# Designing a minibinder against a DUF2487 protein

The target is a DUF2487 domain-containing protein from Caldibacillus debilis.

Target sequence: MRWTAKDAALFVGERKYVDTLLIPFVPVTFGEGAKEAANSGEFVEILGHLLEKQFKGRVLLLPPYTYFAEFPGEKRRRLLDEWLHPVREADFRFVFFLSSDRSWKELLSDEDGEFLWVPSVPLEHLDEQNKRAIMENQAGQLLNIFVEKWQKAEISS

Starting binder: GFEEMKRGIIEELRELGISLSDPKYSEERVRRMARARSSLIPNPSKEDIRKLVRYFIRLYEDDDE

Here is the predicted structure of the unmutated complex.
């Protein structure tokens, strides 16, 4: 499910099937590195849509959480923690964070959810066929992480 | 498991008169549906599969591939 009016209406009525939240992280800067930050955001959003497609009806893909790349880790963690309050209250059984910024690994804990790091690829120089193949391959590698996490939660002792 | 869920989905679609040649319910989409749900409903009853398939029909009604 994506955050559209149609899907949101269906989500409210069919909540028992939608136990997994997917939150893309998108960096923003207005200084040097803006192009790389924008590419990182585009990469993460495309990948999130492909993952949602594979698990349609179980995974809710939120609009991206945007953050300022210049903020030190302590400030980034504090702002995220405030933003996560309604997420925690919504009682999703699984929460996944998707980012091409590895620094979030140090800032997130297992209590927050599962962190998926994927290194971004420059997109602007790729034709649509090569871009699709790369993105689908990356999504395919992440699918097993979702399935394994879901299965372990049922079997765990 | 996965195979039980996949076979159950195919059987329910057939009982509803939905063609498996319909691109909305291709073999690949049926596999994806089963893969995403086998751990959610590990031992699905026939009624569980029926409800799940009707939910998928509502999800894909206006959706794009």
């Amino acid at each position: 499910m994506r955050w559209t009016a149609k899907d949101a209406a269906l989500f409210v009525g069919e909540r028992k099937y939608v136990d997994t939240l997917l939150i893309p992280f998108v960096p923003v800067t207005f200084g040097e590195g803006a192009k790389e930050a924008a590419n990182s955001g585009e990469f993460v959003e495309i990948l999130g849509h492909l993952l949602e497609k594979q698990f349609k009806g179980r995974v809710l893909l939120l609009p991206p959480y945007t953050y300022f790349a210049e903020f030190p880790g302590e400030k980034r963690r504090r702002l995220l923690d405030e933003w996560l309050h309604p997420v925690r209250e919504a009682d999703f059984r699984f929460v996944f964070f998707l980012s091409s910024d590895r620094s979030w690994k140090e800032l997130l804990s297992d209590e927050d959810g599962e962190f998926l790091w994927v290194p971004s690829v420059p997109l602007e120089h790729l034709d649509e066929q090569n871009k699709r193949a790369i993105m689908e391959n990356q999504a395919g590698q992440l699918l097993n992480i979702f399935v394994e996490k879901w299965q372990k939660a049922e079997i765990s002792s | 498991g996965f195979e039980e869920m996949k076979r159950g989905i195919i059987e329910e679609l057939r009982e509803l008169g939905i063609s498996l040649s319909d691109p909305k319910y291709s073999e690949e989409r049926v596999r994806r549906m089963a893969r995403a749900r086998s751990s959610l409903i590990p031992n699905p009853s026939k009624e569980d599969i029926r409800k799940l398939v009707r939910y998928f029909i509502r999800l894909y009604e206006d959706d794009d591939e």

All structures and binding outcomes here are computed predictions, and none has been measured.

Round 1. The replacement P42->H alters a binder loop, where the proline rests against target E154. It is predicted to leave binding about the same. The histidine keeps that contact and adds a hydrogen bond to E154, while binder Y55 loses touch with target M1. An extra hydrogen bond need not help, since polar groups give up bonds to water to form it. The starting design remains the parent sequence, the best so far and the basis for the next round.

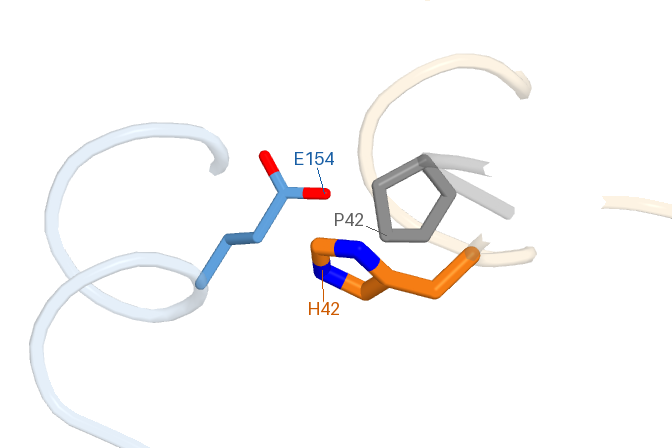
P42->H beside target E154, with the old side chain gray, the new one orange and target residues blue. Each close-up shows one of several predicted models, with close polar atoms joined by dashes; the text goes by what most predictions agree on, which may be fewer bonds.

Round 2. S39->R replaces a serine in the binder's second helix that hydrogen-bonds to target R58 and lies against W150. The prediction flags a large loss of affinity. No reliable bound structure emerges, but a long, positive side chain would plausibly crowd this spot and repel target R58. The serine stays.

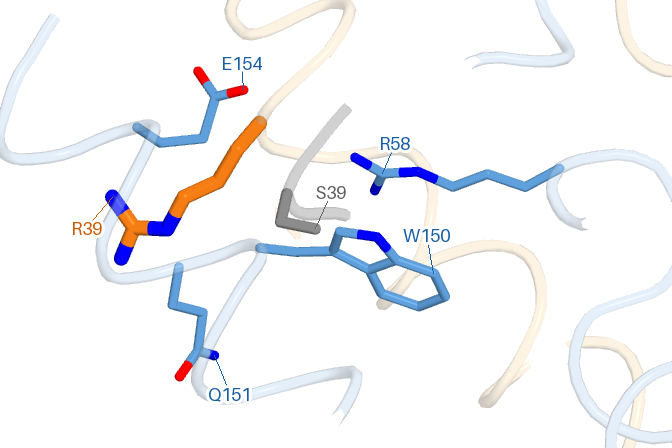
S39->R with target R58, W150, Q151 and E154.

Round 3. Y55->E changes a tyrosine in the third helix that touches target M1, L10, E14, Y17 and G57 and hydrogen-bonds to the G57 backbone. For binding, this is predicted to be strongly detrimental. The model cannot place the variant with confidence. Glutamate probably forfeits the ring's broad packing while bringing negative charge near target E14, and it is not kept.

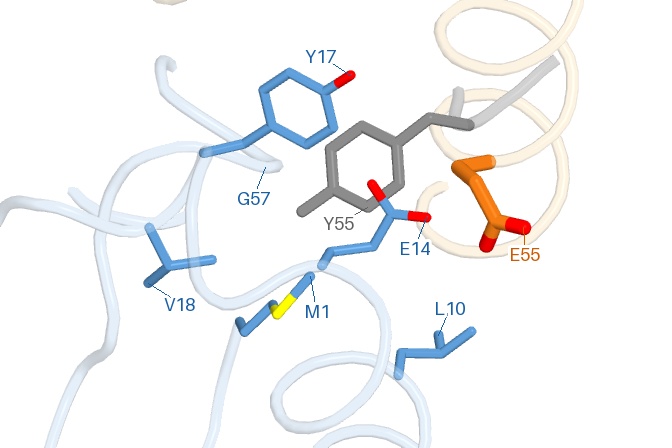
Y55->E with target M1, L10, E14, Y17, V18 and G57.

Round 4. L40->F enlarges a second-helix residue that lies against target Y17 and R58. In the model, this appears neutral for binding. The phenylalanine keeps both contacts and reaches target D19, but binder R37 loses its hydrogen bond to the target K56 backbone. More hydrophobic bulk seems to offer no net benefit here, and the parent sequence stands.

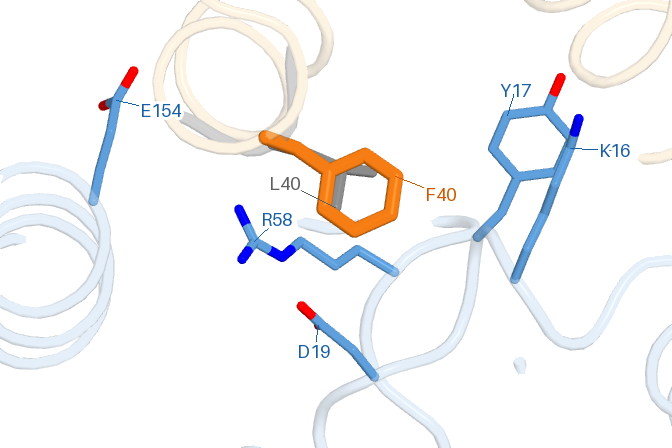
L40->F with target K16, Y17, D19, R58 and E154.

Round 5. E65->A removes the charged side chain of the binder's last residue, which has no lasting contact with the target. The predicted affinity hardly moves. Alanine makes no stable contact either, as might be expected of a loose chain end, and it is not adopted.

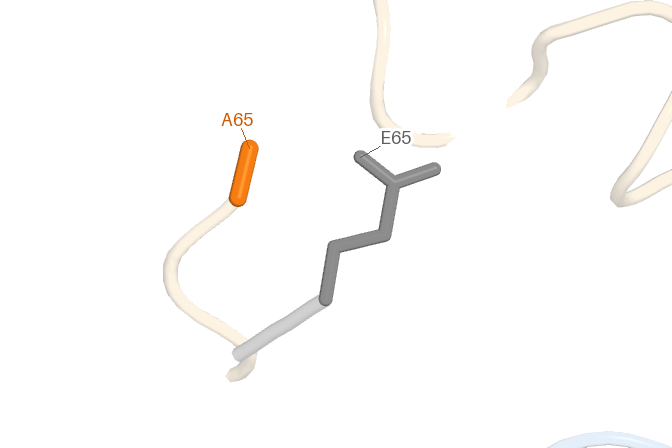
E65->A with the old binder laid onto the new pose and no target residue near enough to draw.

Round 6. Y55->A trims to a methyl group the tyrosine that spans target M1, L10, E14, Y17 and G57. This is predicted to be detrimental to binding, though less so than glutamate. Again the binder has no dependable position on the target. Since alanine adds no charge, the loss suggests that the tyrosine's own packing and hydrogen bonding matter. Y55 stays.

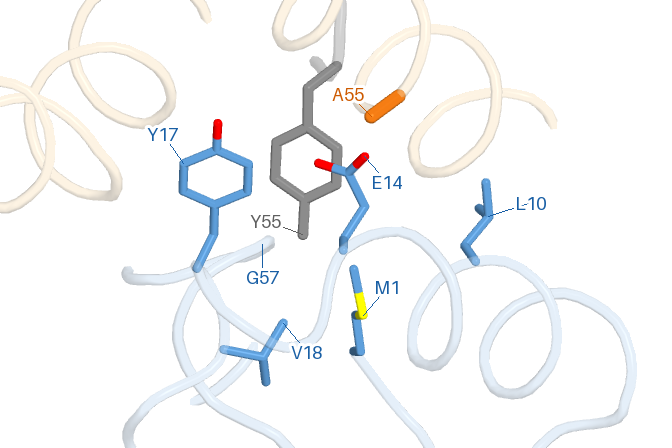
Y55->A with target M1, L10, E14, Y17, V18 and G57.

Round 7. D62->V replaces an aspartate in the binder's tail that forms a salt bridge with target K6. Modelled binding appears essentially unchanged. Valine rests against K6 instead, so the salt bridge seems dispensable, perhaps because water weakens it. The parent sequence keeps D62.

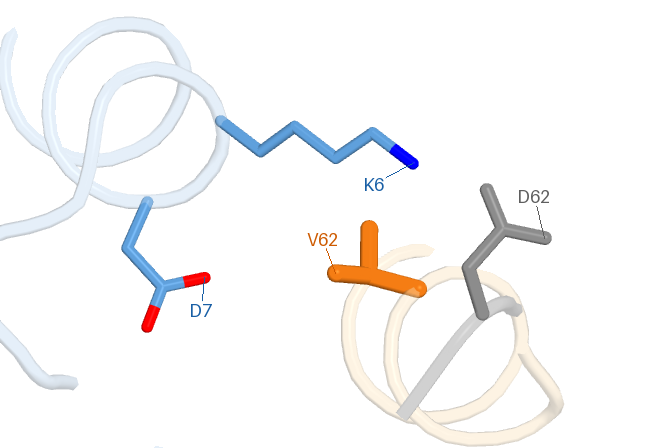
D62->V with target K6 and D7.

Round 8. E65->D shortens the terminal glutamate, which has no regular partner on the target. The prediction indicates little effect on affinity. Aspartate does touch target K53, but a contact from a presumably mobile tail may be worth little. The replacement is not carried forward.

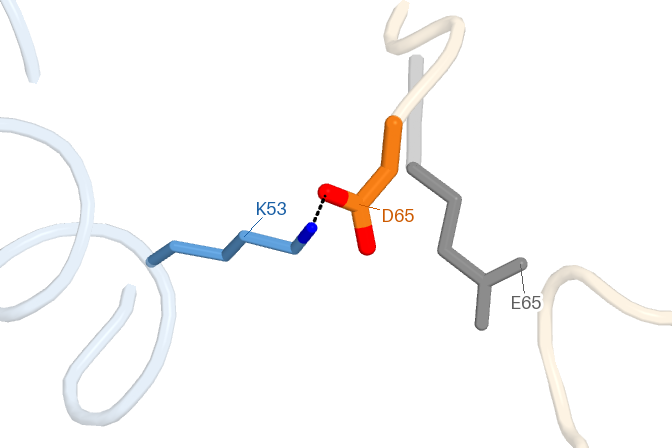
E65->D with target K53.

Round 9. Y55->R puts a positive side chain in place of the ring that packs among target M1, L10, E14, Y17 and G57. It is predicted to be highly detrimental to binding, and it yields no convincing complex. Arginine could in principle pair with target E14, but charge apparently cannot substitute for the shape of tyrosine, which is retained.

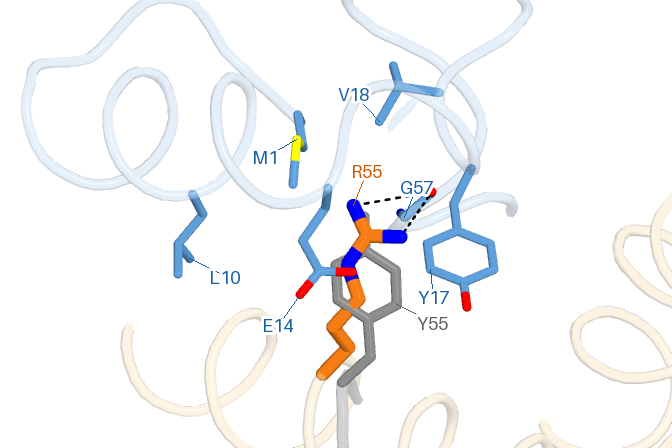
Y55->R with target M1, L10, E14, Y17, V18 and G57.

Round 10. P42->T and L59->S come together. The loop proline touches target E154, and the third-helix leucine lies against target M1, L10 and G57. In the model, the pair appears to compromise binding severely, leaving the bound arrangement uncertain. Loss of the leucine's hydrophobic packing is the likelier cause, since position 42 tolerated histidine, but neither replacement is tested alone. Both are discarded.

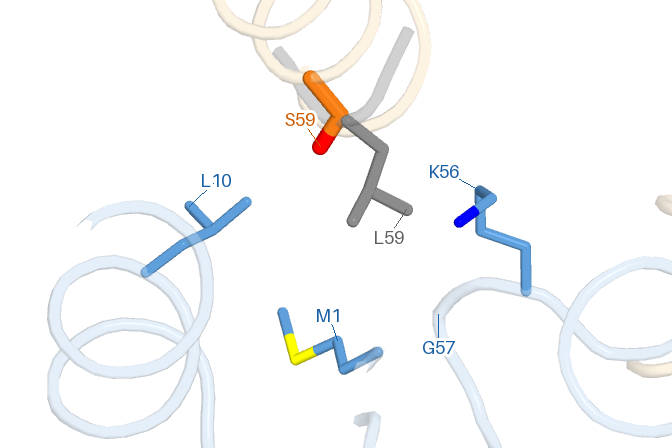
L59->S, with the variant laid onto the earlier design's pose, near target M1, L10, K56 and G57.

Round 11. S39->T and L40->K change neighbors in the second helix. The serine hydrogen-bonds to target R58 and touches W150, while the leucine packs against target Y17 and R58. The prediction flags a large gain in affinity. Threonine keeps the serine's contacts and adds target Q151, plausibly through its extra methyl group. Lysine gives up the leucine's packing and sits near the like-charged target R93, which does not explain a gain.

Binder R37 also shifts from target K56 and G57 to Y17, packing against it and hydrogen-bonding to its backbone, although this brings it near the positive target R58. Binder L52 loses contact with target Y17. The rearrangement may contribute, but neither replacement can be credited alone. Both enter the new parent sequence.

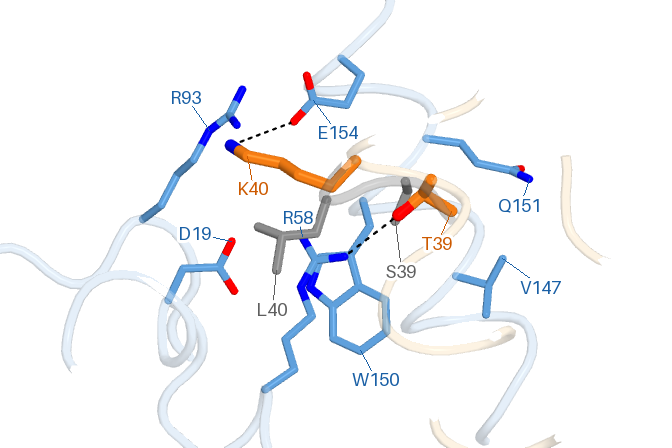
S39->T and L40->K with target D19, R58, R93, V147, W150, Q151 and E154.

Round 12. K40->L restores the leucine, and D62->L adds another in the tail. In the parent sequence, K40 lies near target R93, while D62 touches target K6 and makes a backbone hydrogen bond with it. For binding, the pair is predicted to be strongly detrimental. L40 regains target Y17 and R58, L62 touches target K6 and L10, and binder R37 swings from target Y17 back to K56. Because valine was tolerated at 62, this hints that K40 matters, possibly by letting R37 reach Y17, though L62 may share the blame. Neither replacement is kept.

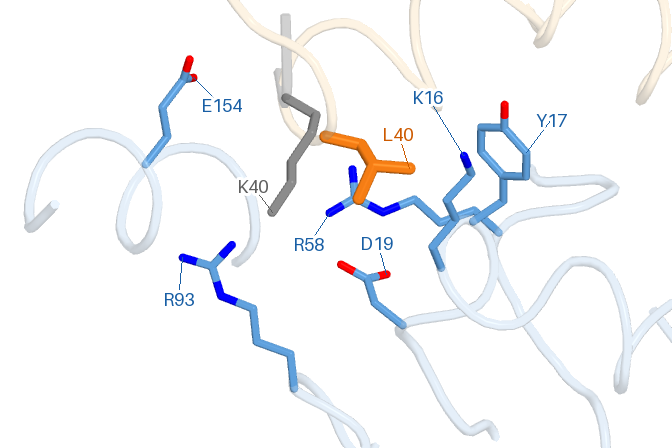
K40->L with target K16, Y17, D19, R58, R93 and E154.

Round 13. R31->E and R58->E reverse two binder charges. R31, in the second helix, has no consistent target contact. Binder R58, in the third, packs against target L10 and E14 and forms a salt bridge with E14. Modelled binding appears much weaker. E31 remains out of contact, while E58 still touches L10 but faces E14 with a like charge. Turning attraction into repulsion is the probable cause, although an effect of E31 cannot be excluded. Both arginines stay.

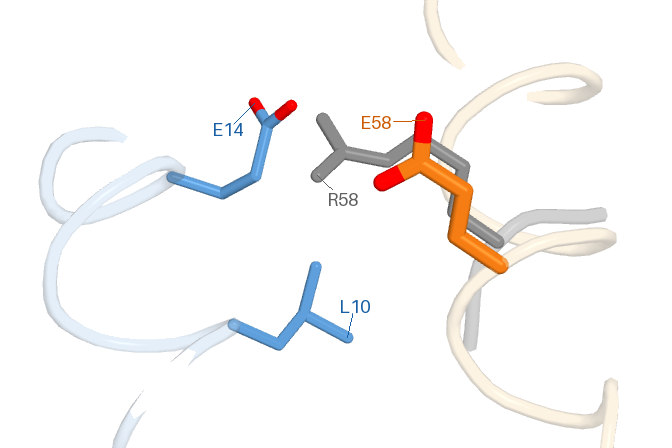
Binder R58->E with target L10 and E14.

Round 14. R32->L and D63->E alter the second helix and the tail. R32 lies against target Q54 and the like-charged K53, while D63 only grazes target K6. The prediction signals a large drop in affinity. L32 keeps only the Q54 contact, and E63 gains a salt bridge with target K56. Removing a repulsion and adding an ion pair both look favorable, so the contacts do not account for the result. The parent sequence is unchanged.

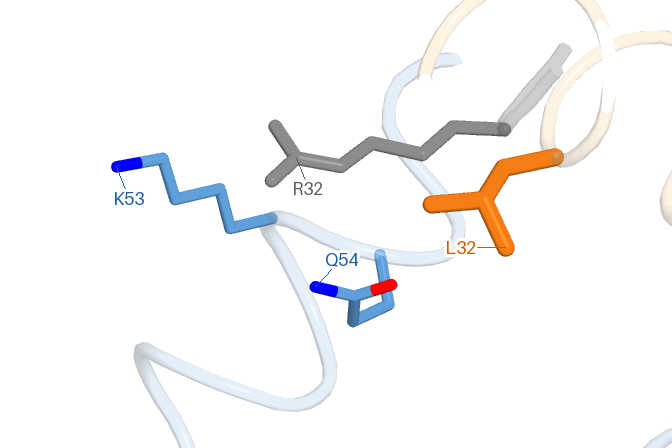
R32->L with target K53 and Q54.

Round 15. Y55->H substitutes a smaller ring for the tyrosine, which now touches target M1, E14, Y17 and G57 and still hydrogen-bonds to the G57 backbone. This is predicted to be very damaging to binding. No trustworthy complex results. Histidine probably falls short of the G57 backbone and covers less surface, so an aromatic ring alone seems insufficient. It is rejected.

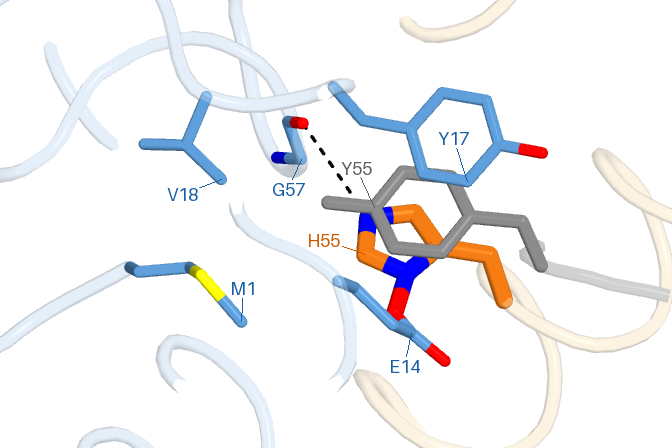
Y55->H with target M1, E14, Y17, V18 and G57.

Round 16. Y60->W enlarges a third-helix ring that rests on target K56. In the model, this appears to compromise binding. Tryptophan makes only a glancing contact with K56, and binder L59 loses its own contact there. The larger ring seems to fit poorly against the lysine, and gains elsewhere, including a salt bridge from binder D63 to K56, do not compensate. Y60 stays.

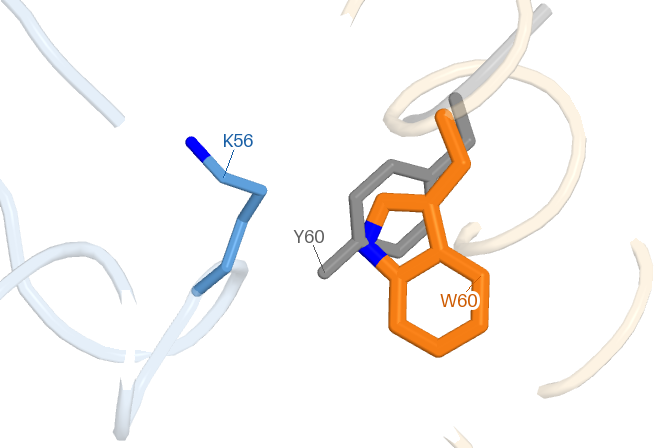
Y60->W with target K56.

Round 17. Y55->Q offers a flexible amide in place of the tyrosine that touches target M1, E14 and Y17 and bonds to the G57 backbone. The prediction flags a steep loss of affinity, with no well-defined bound position. Glutamine can form hydrogen bonds, but like the other replacements here it lacks a broad ring tipped with a hydroxyl, the combination this site seems to need. Tyrosine is retained.

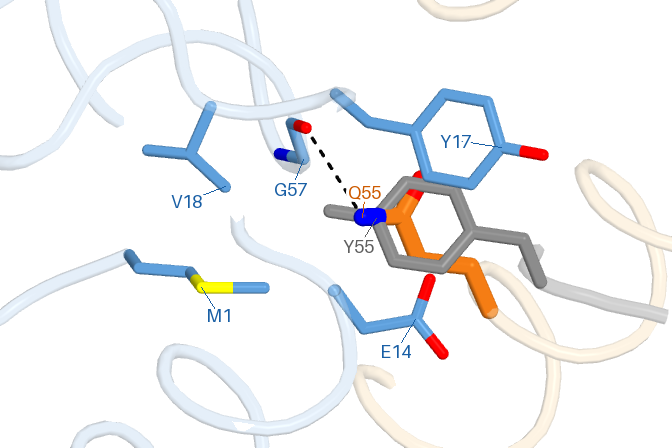
Y55->Q with target M1, E14, Y17, V18 and G57.

Round 18. M33->F changes a second-helix methionine that just brushes target K56. For binding, the replacement is predicted to be beneficial. Phenylalanine makes equally little contact, so direct packing does not explain the gain. Elsewhere, binder R37 adds a hydrogen bond to the target G57 backbone, L52 returns to target Y17, and K40 is no longer close to target R93, though L59 loses target M1. The rigid ring may act indirectly by adjusting how the binder's helices sit. F33 joins the parent sequence.

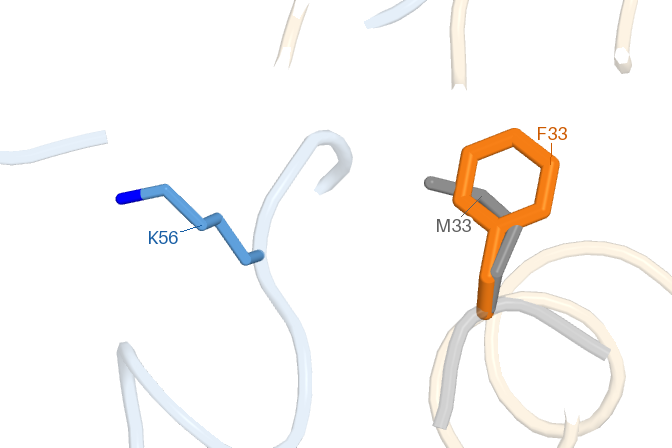
M33->F with target K56.

Round 19. A36->L enlarges a second-helix alanine that sits against target F55 and R58 and makes a backbone hydrogen bond with R58. Modelled binding appears weaker. Leucine touches target F55 and W150 but loses both interactions with R58, and binder R35 loses its hydrogen bond to target Q54 and its packing on V147. The bulk probably pushes the helix out of its close fit, and alanine is kept.

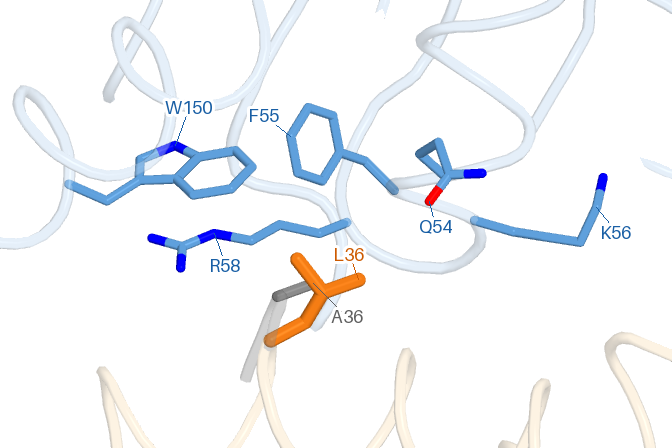
A36->L with target Q54, F55, K56, R58 and W150.

The best design overall comes from round 18 and carries M33->F, S39->T and L40->K. It is predicted to bind far better than the starting binder, and its interface is modelled with confidence.

Final binder: GFEEMKRGIIEELRELGISLSDPKYSEERVRRFARARSTKIPNPSKEDIRKLVRYFIRLYEDDDE

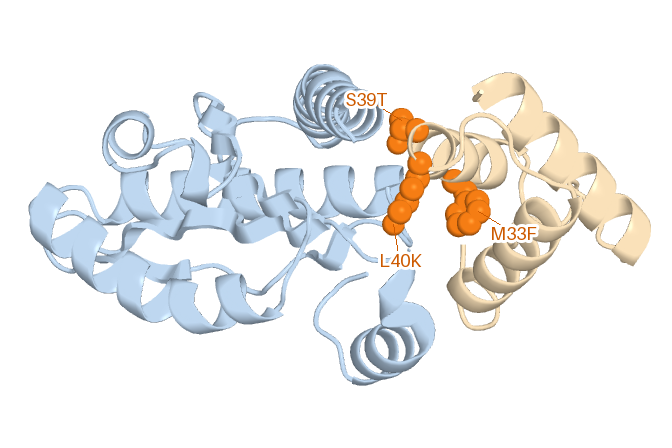
The whole final complex, with the target pale blue, the binder pale orange and the side chains that differ from the start as orange spheres.

The predictions favor a binder that grips this target with two helices. On the third helix, they favor tyrosine at 55, packed among target M1, E14 and Y17 and hydrogen-bonded to the G57 backbone. Tyrosine also suits position 60, against target K56. Paired replacements suggest, less firmly, keeping a hydrophobic residue at 59 and a positive one at 58, opposite target E14.

On the second helix, the predictions favor small side chains where the approach is close: alanine at 36 against target F55 and R58, and threonine at 39 against target R58, W150 and Q151. That threonine is favored together with lysine at 40, which forms a salt bridge with target D19 in the final design. Phenylalanine is preferred to methionine at 33. Arginines at 32, 35 and 37 complete this face, reaching target Q54, V147 and Y17, although their individual contributions are untested.

The predictions argue against replacing Y55, adding bulk at 36 or 60, placing arginine at 39, or setting a negative charge opposite target E14. They show little to gain from the single replacements tried at 42, 62 and 65, even where a new contact forms.